A binder to this site on the PtxB3 protein of Gammaproteobacteria had to cover an exposed hydrophobic patch, built from helix and loop, while accommodating the lysines and glutamate around its rim.

The target sequence: MTYNIWCVCGCGLGSSFALEMTAKPVLEKLGIDFSLNHTTVSEVLALKPDAIITSSSFSDAIKASASPEDAEKIITIQKFTDSNEMEEKLNKFFNHK

The starting binder, a nanobody numbered sequentially along its chain: DVQLVESGGGLVQPGGSLRLSCAASGDTSGLFLMGWYRQAPGKQRELVATILSNGRIYYADSVKGRFTISRDNAKNTVYLQMNSLRPEDTAVYYCNALVEVSDSEFASYWGQGTLVTVSS

Backbone model:
Amino acid sequence: MTYNIWCVCGCGLGSSFALEMTAKPVLEKLGIDFSLNHTTVSEVLALKPDAIITSSSFSDAIKASASPEDAEKIITIQKFTDSNEMEEKLNKFFNHK
Amino acid sequence: DVQLVESGGGLVQPGGSLRLSCAASGDTSGLFLMGWYRQAPGKQRELVATILSNGRIYYADSVKGRFTISRDNAKNTVYLQMNSLRPEDTAVYYCNALVEVSDSEFASYWGQGTLVTVSS
């Protein structure tokens, strides 16, 4: 199964890219099949994601428009450059859901 | 703040080469990555290549094998070597830097852009 994974943050086009660059090697290490891209709060739910990686502030913004099912797909990252946090949270989401 | 100064754009024939340079100055503490984007008329700005502070490099599929990003640590400068240029590479090329401000906040800095035209 190929997971459709989207990164969202609020600092313009480049900031979601920082989150994506931290997530990519972690997802590769987990050994799952995935696609990884970045998008905006307004667009992400229309992309029908399997998972959304974002900050706490953007998590709240996405949840304002999300069904309970969509809200369960949100993975909140505190420090975008912290590979250990990313690995812990992505492992929990994909392996122990 | 970070200032980015680009150079190296110009007019070149198909199959030709250009090297773009981007020198970073100012407060580069917290620099996470530098890279190149491009924007053709009527299109959205798209990623071309990036180099992270840890040395990891990524390329857009459309430029793999033709473009090479590199960094001169002594000059705080990144380069984009563009070979085998095609008319579809015609665009304004922008240098970009992302600097970590806080755990989840990044400041994005952009150069002024340098025009690359590939035409006979």

All the structures and binding outcomes here came from computation, and none was measured. In the starting model, CDR3 lay against the target's Gly14, Ser15, Ala18 and the loop from Lys79 to Thr81, while CDR1 and CDR2 followed the target helix from Phe17 to Pro25. Each mutant was made from the best design so far, the template.

Phe106Ile replaced a CDR3 ring that nestled among the target's Ser15, Ala18, Phe80 and Thr81. With this mutation, the binder was predicted to bind less avidly. No reliable binding geometry emerged, but the smaller, branched side chain probably could not fill the ring's place.

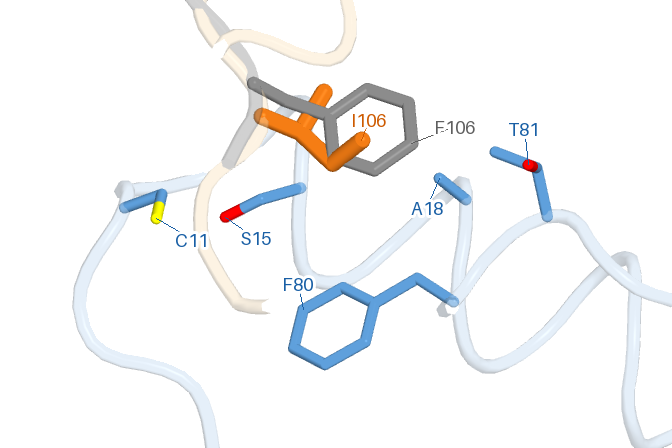
Phe106Ile, with the old side chain in gray, the new one in orange, and target residues including Ser15, Ala18, Phe80 and Thr81 in blue. The close-ups each come from a single predicted structure, whose polar contacts are dashed; the text goes by what most predictions agree on, which may be fewer bonds.

Phe106Leu put leucine in place of the same ring. When it was applied, the modelled interaction weakened, and the binder's placement was again uncertain. Hydrophobicity alone seemed insufficient here, and the size and flatness of phenylalanine probably mattered.

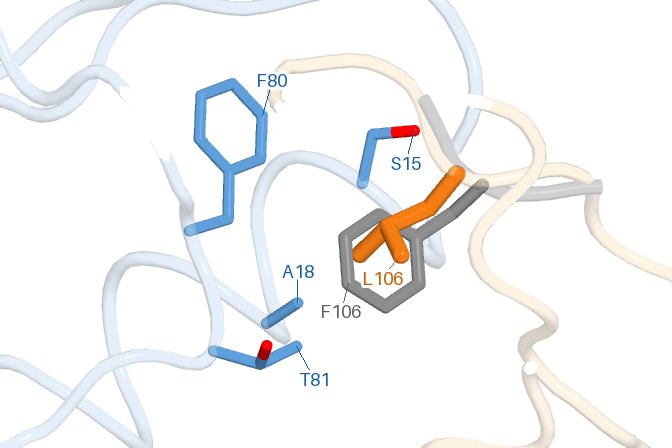
Phe106Leu beside the target's Ser15, Ala18, Phe80 and Thr81.

Ser104Thr added a methyl group to a CDR3 residue resting on the target's Phe80. After the change, predicted affinity was higher, and this mutant became the template. Threonine kept the Phe80 contact and also reached the target's Ser55, so it probably improved the fit while remaining small and neutral.

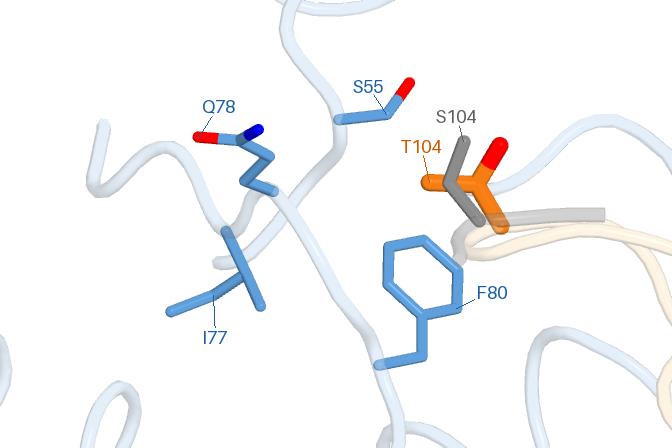
Ser104Thr with the target's Ser55, Ile77, Gln78 and Phe80.

Phe32Trp/Phe106Thr enlarged a CDR1 ring that touched the target's Ala18 and Thr81, and removed the CDR3 ring that shared those partners. In this template, Phe106 also made a backbone hydrogen bond to the target's Ser15. Against the template, the double mutant ranked far lower for predicted binding and yielded no dependable complex. Losing Phe106 was a plausible cause, given the earlier substitutions, but the tryptophan's share could not be separated.

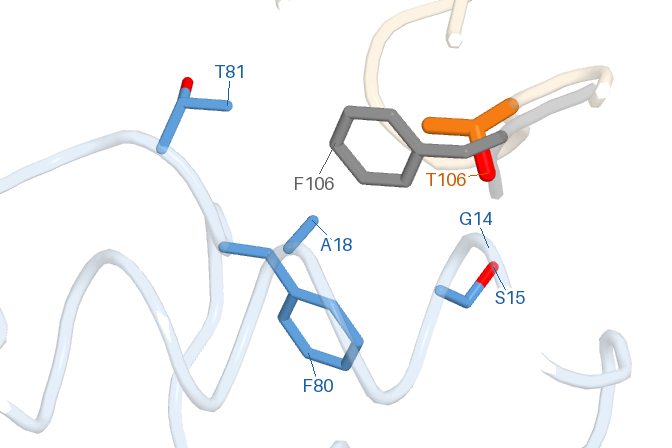
Phe106Thr, overlaid on the template's pose, near the target's Ser15, Ala18, Phe80 and Thr81.

Tyr58Arg changed a CDR2 tyrosine that lay against the target's Lys24. With arginine there, the binder was expected to bind far less avidly. Its contacts could not be assigned with confidence, though repulsion between arginine and lysine was a natural explanation.

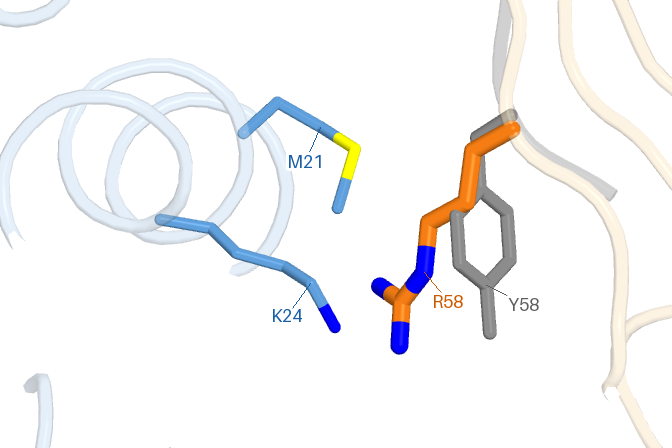
Tyr58Arg beside the target's Met21 and Lys24.

Thr104Asp introduced a carboxylate where the binder's threonine met the target's Ser55 and Phe80. When it was applied, computed binding weakened sharply, leaving no trustworthy arrangement of the two proteins. A charge pressed against a phenyl ring would probably lose water and gain little in return.

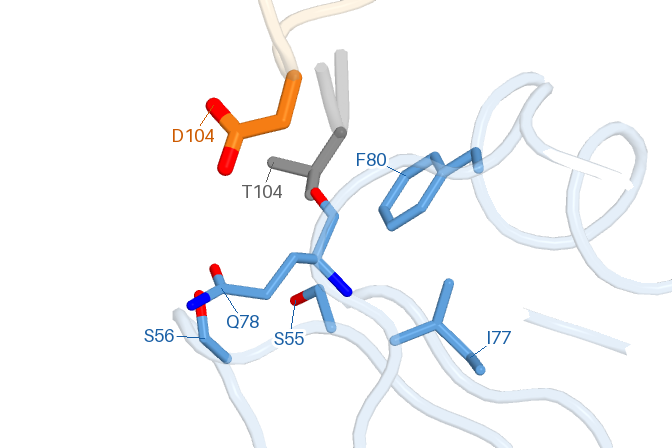
Thr104Asp among target residues including Ser55, Ile77, Gln78 and Phe80.

Tyr58Glu exchanged the CDR2 tyrosine beside the target's Lys24 for an acid. Predicted affinity was higher afterwards, and the mutation joined Ser104Thr in the template. Glutamate still lay along Lys24 and now formed a salt bridge with it. That pairing apparently outweighed both the like charge of the target's nearby Glu28 and a lost contact between the binder's Thr50 and the target's Phe17. Together with the arginine result, it suggested that the sign of the charge mattered here.

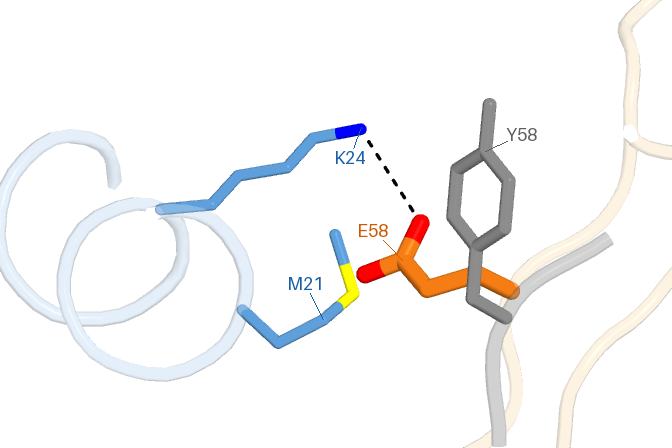
Tyr58Glu beside the target's Met21 and Lys24.

Leu98Lys/Thr104Asp put two charges into CDR3. Leu98 had covered the target's Gly14, Phe17 and Ala18, while Thr104 had touched the target's Ser55 and Phe80 and made a backbone hydrogen bond to its Ser15. This mutant ranked far below the template for predicted binding and could not be placed reliably. The aspartate had already been costly alone, so a penalty for burying lysine, though plausible, remained unproven.

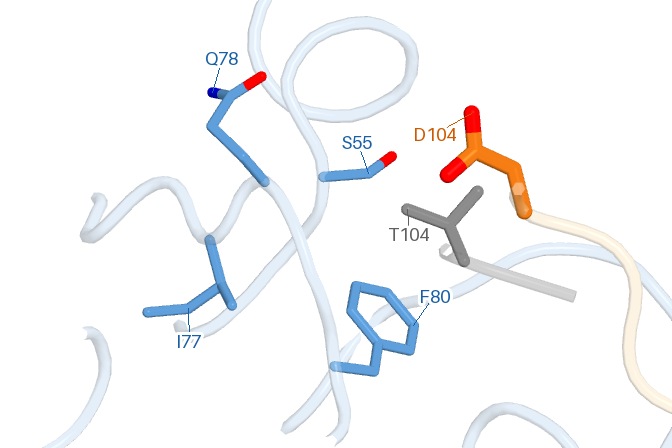
Thr104Asp, overlaid on the template's pose, with the target's Ser55, Ile77, Gln78 and Phe80.

Leu33Phe enlarged a CDR1 side chain in contact with the target's Phe17. With it, the binder was predicted to hold the target less tightly. The new ring found no consistent partner, and the framework's Leu47 also left Phe17. The binder's Glu58 lost its packing against the target's Lys24, and the binder's Arg56 traded a salt bridge with the target's Glu28 for a hydrogen bond to the target backbone at Met21. The ring may have been too bulky to sit where leucine had.

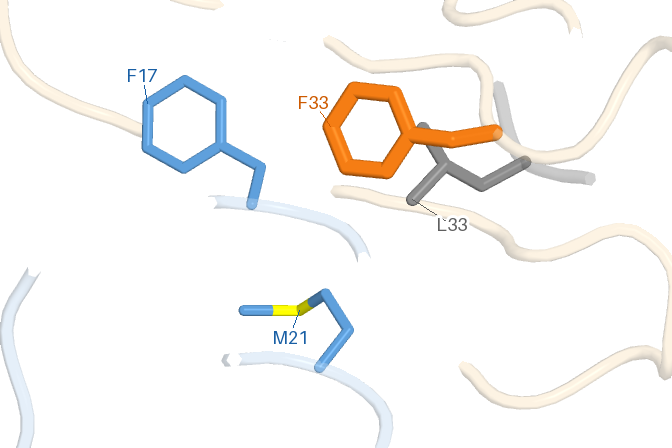
Leu33Phe with the target's Phe17 and Met21.

Leu52Phe placed a ring in CDR2 where leucine touched the target's Met21. When it was applied, the modelled association weakened. Phenylalanine still reached Met21, but the binder's Arg56 made the same trade of salt bridge for backbone hydrogen bond, and its Glu58 no longer lay against the target's Lys24. The extra bulk seemed to disturb its neighbours without finding another partner.

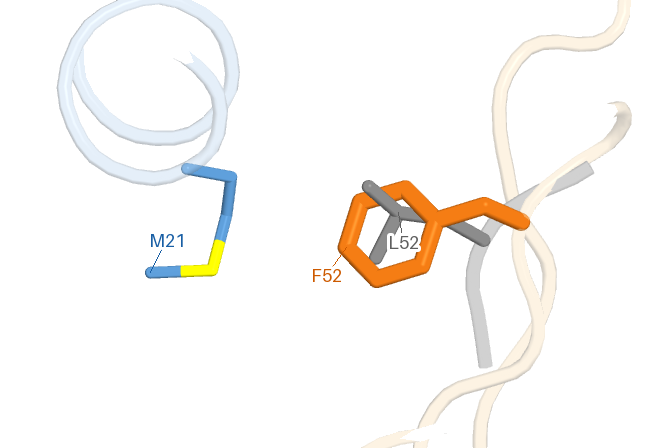
Leu52Phe beside the target's Met21.

Leu98Ile moved the branch point of the CDR3 side chain covering the target's Gly14, Phe17 and Ala18. After this mutation, computed affinity was lower. Isoleucine kept Gly14 and Phe17 but lost Ala18, suggesting that leucine's shape suited the patch better. The binder's Phe32 gained contact with the target's Met21, while the binder's Leu47, Arg56 and Glu58 changed contacts as they had with Leu33Phe. Those recurring shifts may have reflected a general resettling of the nanobody.

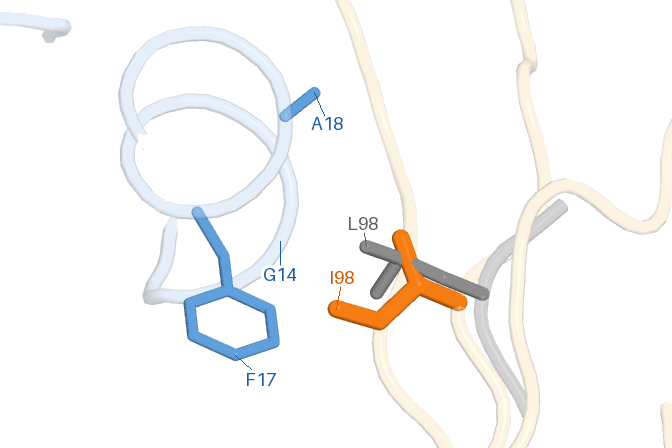
Leu98Ile with the target's Gly14, Phe17 and Ala18.

Phe106Tyr added a hydroxyl to the CDR3 ring held among the target's Ser15, Ala18, Phe80 and Thr81. Compared with the template, it ranked far lower for predicted binding, with no convincing bound structure. Aromaticity was evidently not enough, and the niche probably offered neither room nor a partner for the hydroxyl.

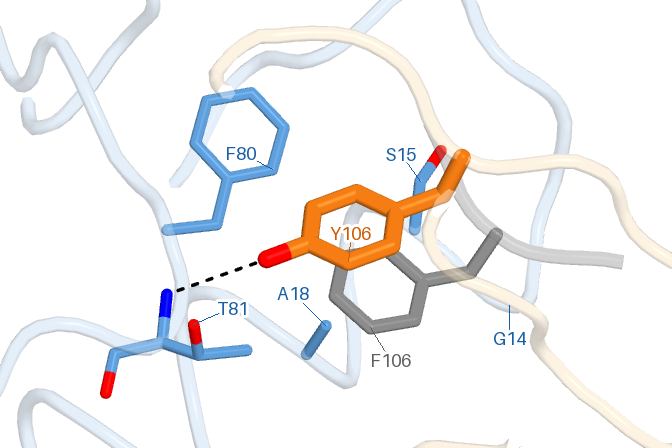
Phe106Tyr among the target's Gly14, Ser15, Ala18, Phe80 and Thr81.

Arg56Pro replaced the CDR2 arginine that leaned on the target's Pro25 and paired with its Glu28. With proline, the binder was expected to bind much less avidly, and its position was unresolved. Proline could not supply the salt bridge or the reach, and may also have strained the loop.

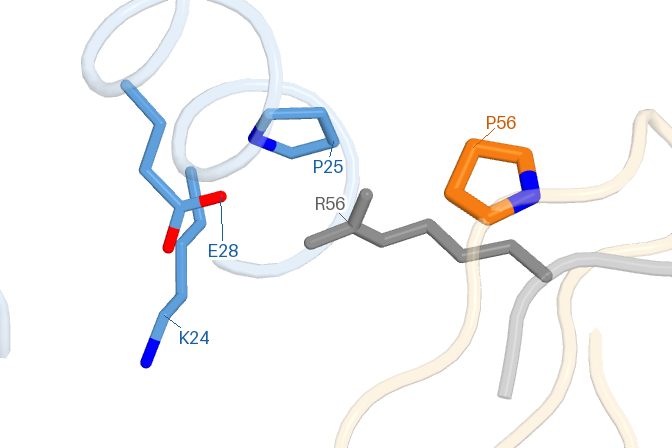
Arg56Pro near the target's Lys24, Pro25 and Glu28.

Arg56Ser exchanged the same arginine for a small polar residue. When it was applied, predicted binding again weakened greatly, without a credible complex to inspect. Because serine lacks proline's backbone constraint, the simpler reading was that neither short side chain could reach the target helix.

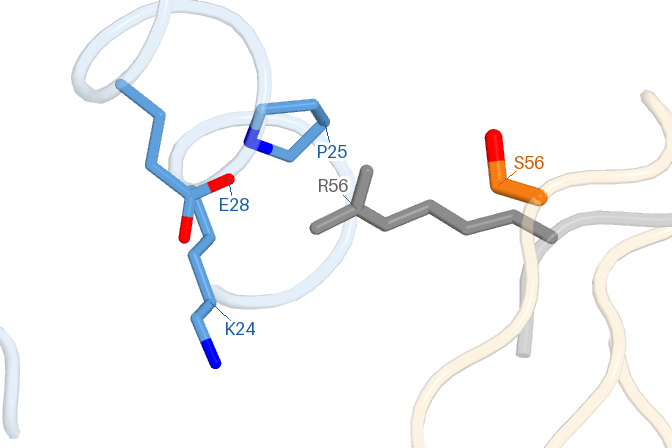
Arg56Ser near the target's Lys24, Pro25 and Glu28.

Leu52Val/Arg56Tyr shortened the CDR2 leucine on the target's Met21 and put an aromatic residue where arginine met the target's Pro25 and Glu28. Afterwards, predicted affinity was higher, and both mutations entered the template. Valine retained Met21, while tyrosine spread across the target's Met21, Lys24, Pro25 and Glu28 and hydrogen-bonded to that glutamate. The binder's Leu33 also reached Met21, and its Thr50 regained the target's Phe17. Broader packing may have more than repaid the lost salt bridge, perhaps with valine making room, but neither mutation was tested alone.

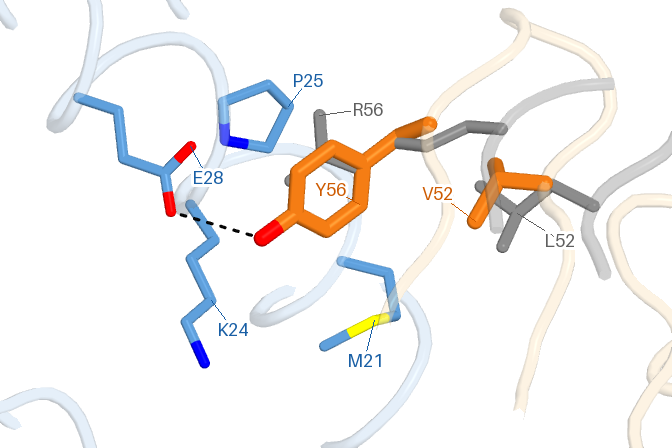
Leu52Val/Arg56Tyr with the target's Met21, Lys24, Pro25 and Glu28.

Phe32Gln substituted an amide for the CDR1 ring on the target's Ala18 and Thr81. This mutant ranked far below the template for predicted binding, and its contacts were too uncertain to read. A flexible polar side chain was probably a poor cover for that largely nonpolar surface.

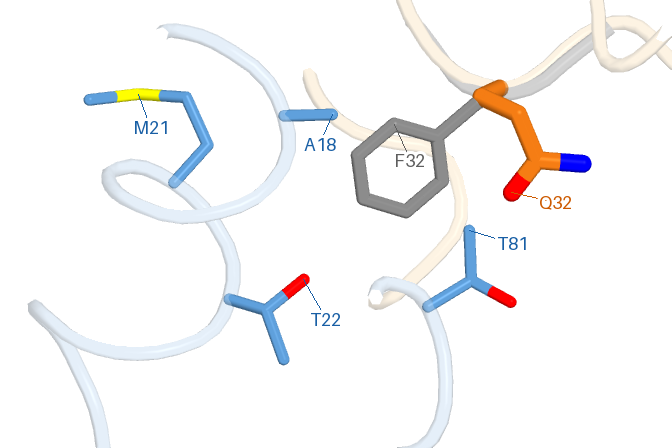
Phe32Gln, overlaid on the template's pose, with the target's Ala18, Met21, Thr22 and Thr81.

The best design overall was Leu52Val/Arg56Tyr/Tyr58Glu/Ser104Thr. It ranked far above the starting nanobody for predicted binding, although its interface was modelled with only moderate confidence.

Its sequence: DVQLVESGGGLVQPGGSLRLSCAASGDTSGLFLMGWYRQAPGKQRELVATIVSNGYIEYADSVKGRFTISRDNAKNTVYLQMNSLRPEDTAVYYCNALVEVSDTEFASYWGQGTLVTVSS

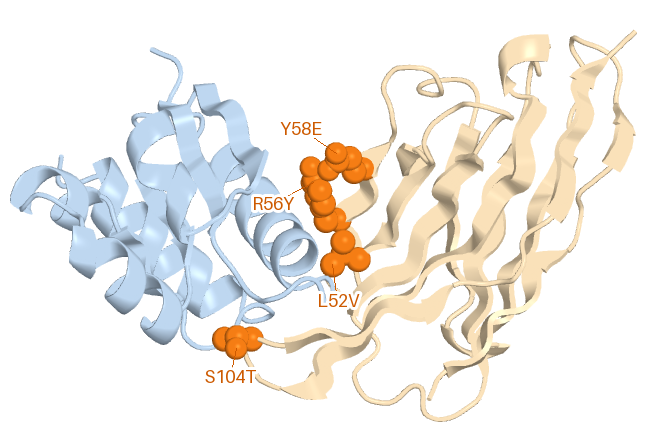
The whole final complex, with the target in pale blue, the binder in pale orange and the side chains that differ from the start as orange spheres.

The predictions favored a closely fitted hydrophobic centre, with the binder's Phe32, Leu33, Leu98 and Phe106 covering the target's Phe17, Ala18, Met21, Phe80 and Thr81. Beside it they favored a neutral threonine at binder position 104 and a modest aliphatic residue at 52. At the rim they preferred glutamate at binder position 58, facing the target's Lys24, and a long side chain at 56 able to pack on the helix and bond to the target's Glu28, best of all tyrosine accompanied by Val52. The binder's Glu100 and Asp103 paired with the target's Lys79 in both the starting and final models, though neither was varied. The changes to avoid, by these predictions, were replacing Phe106 even conservatively, putting rings at binder positions 33 or 52, altering the branching at 98, making 32 polar, shortening 56, and placing a positive charge at 58 or a negative one at 104.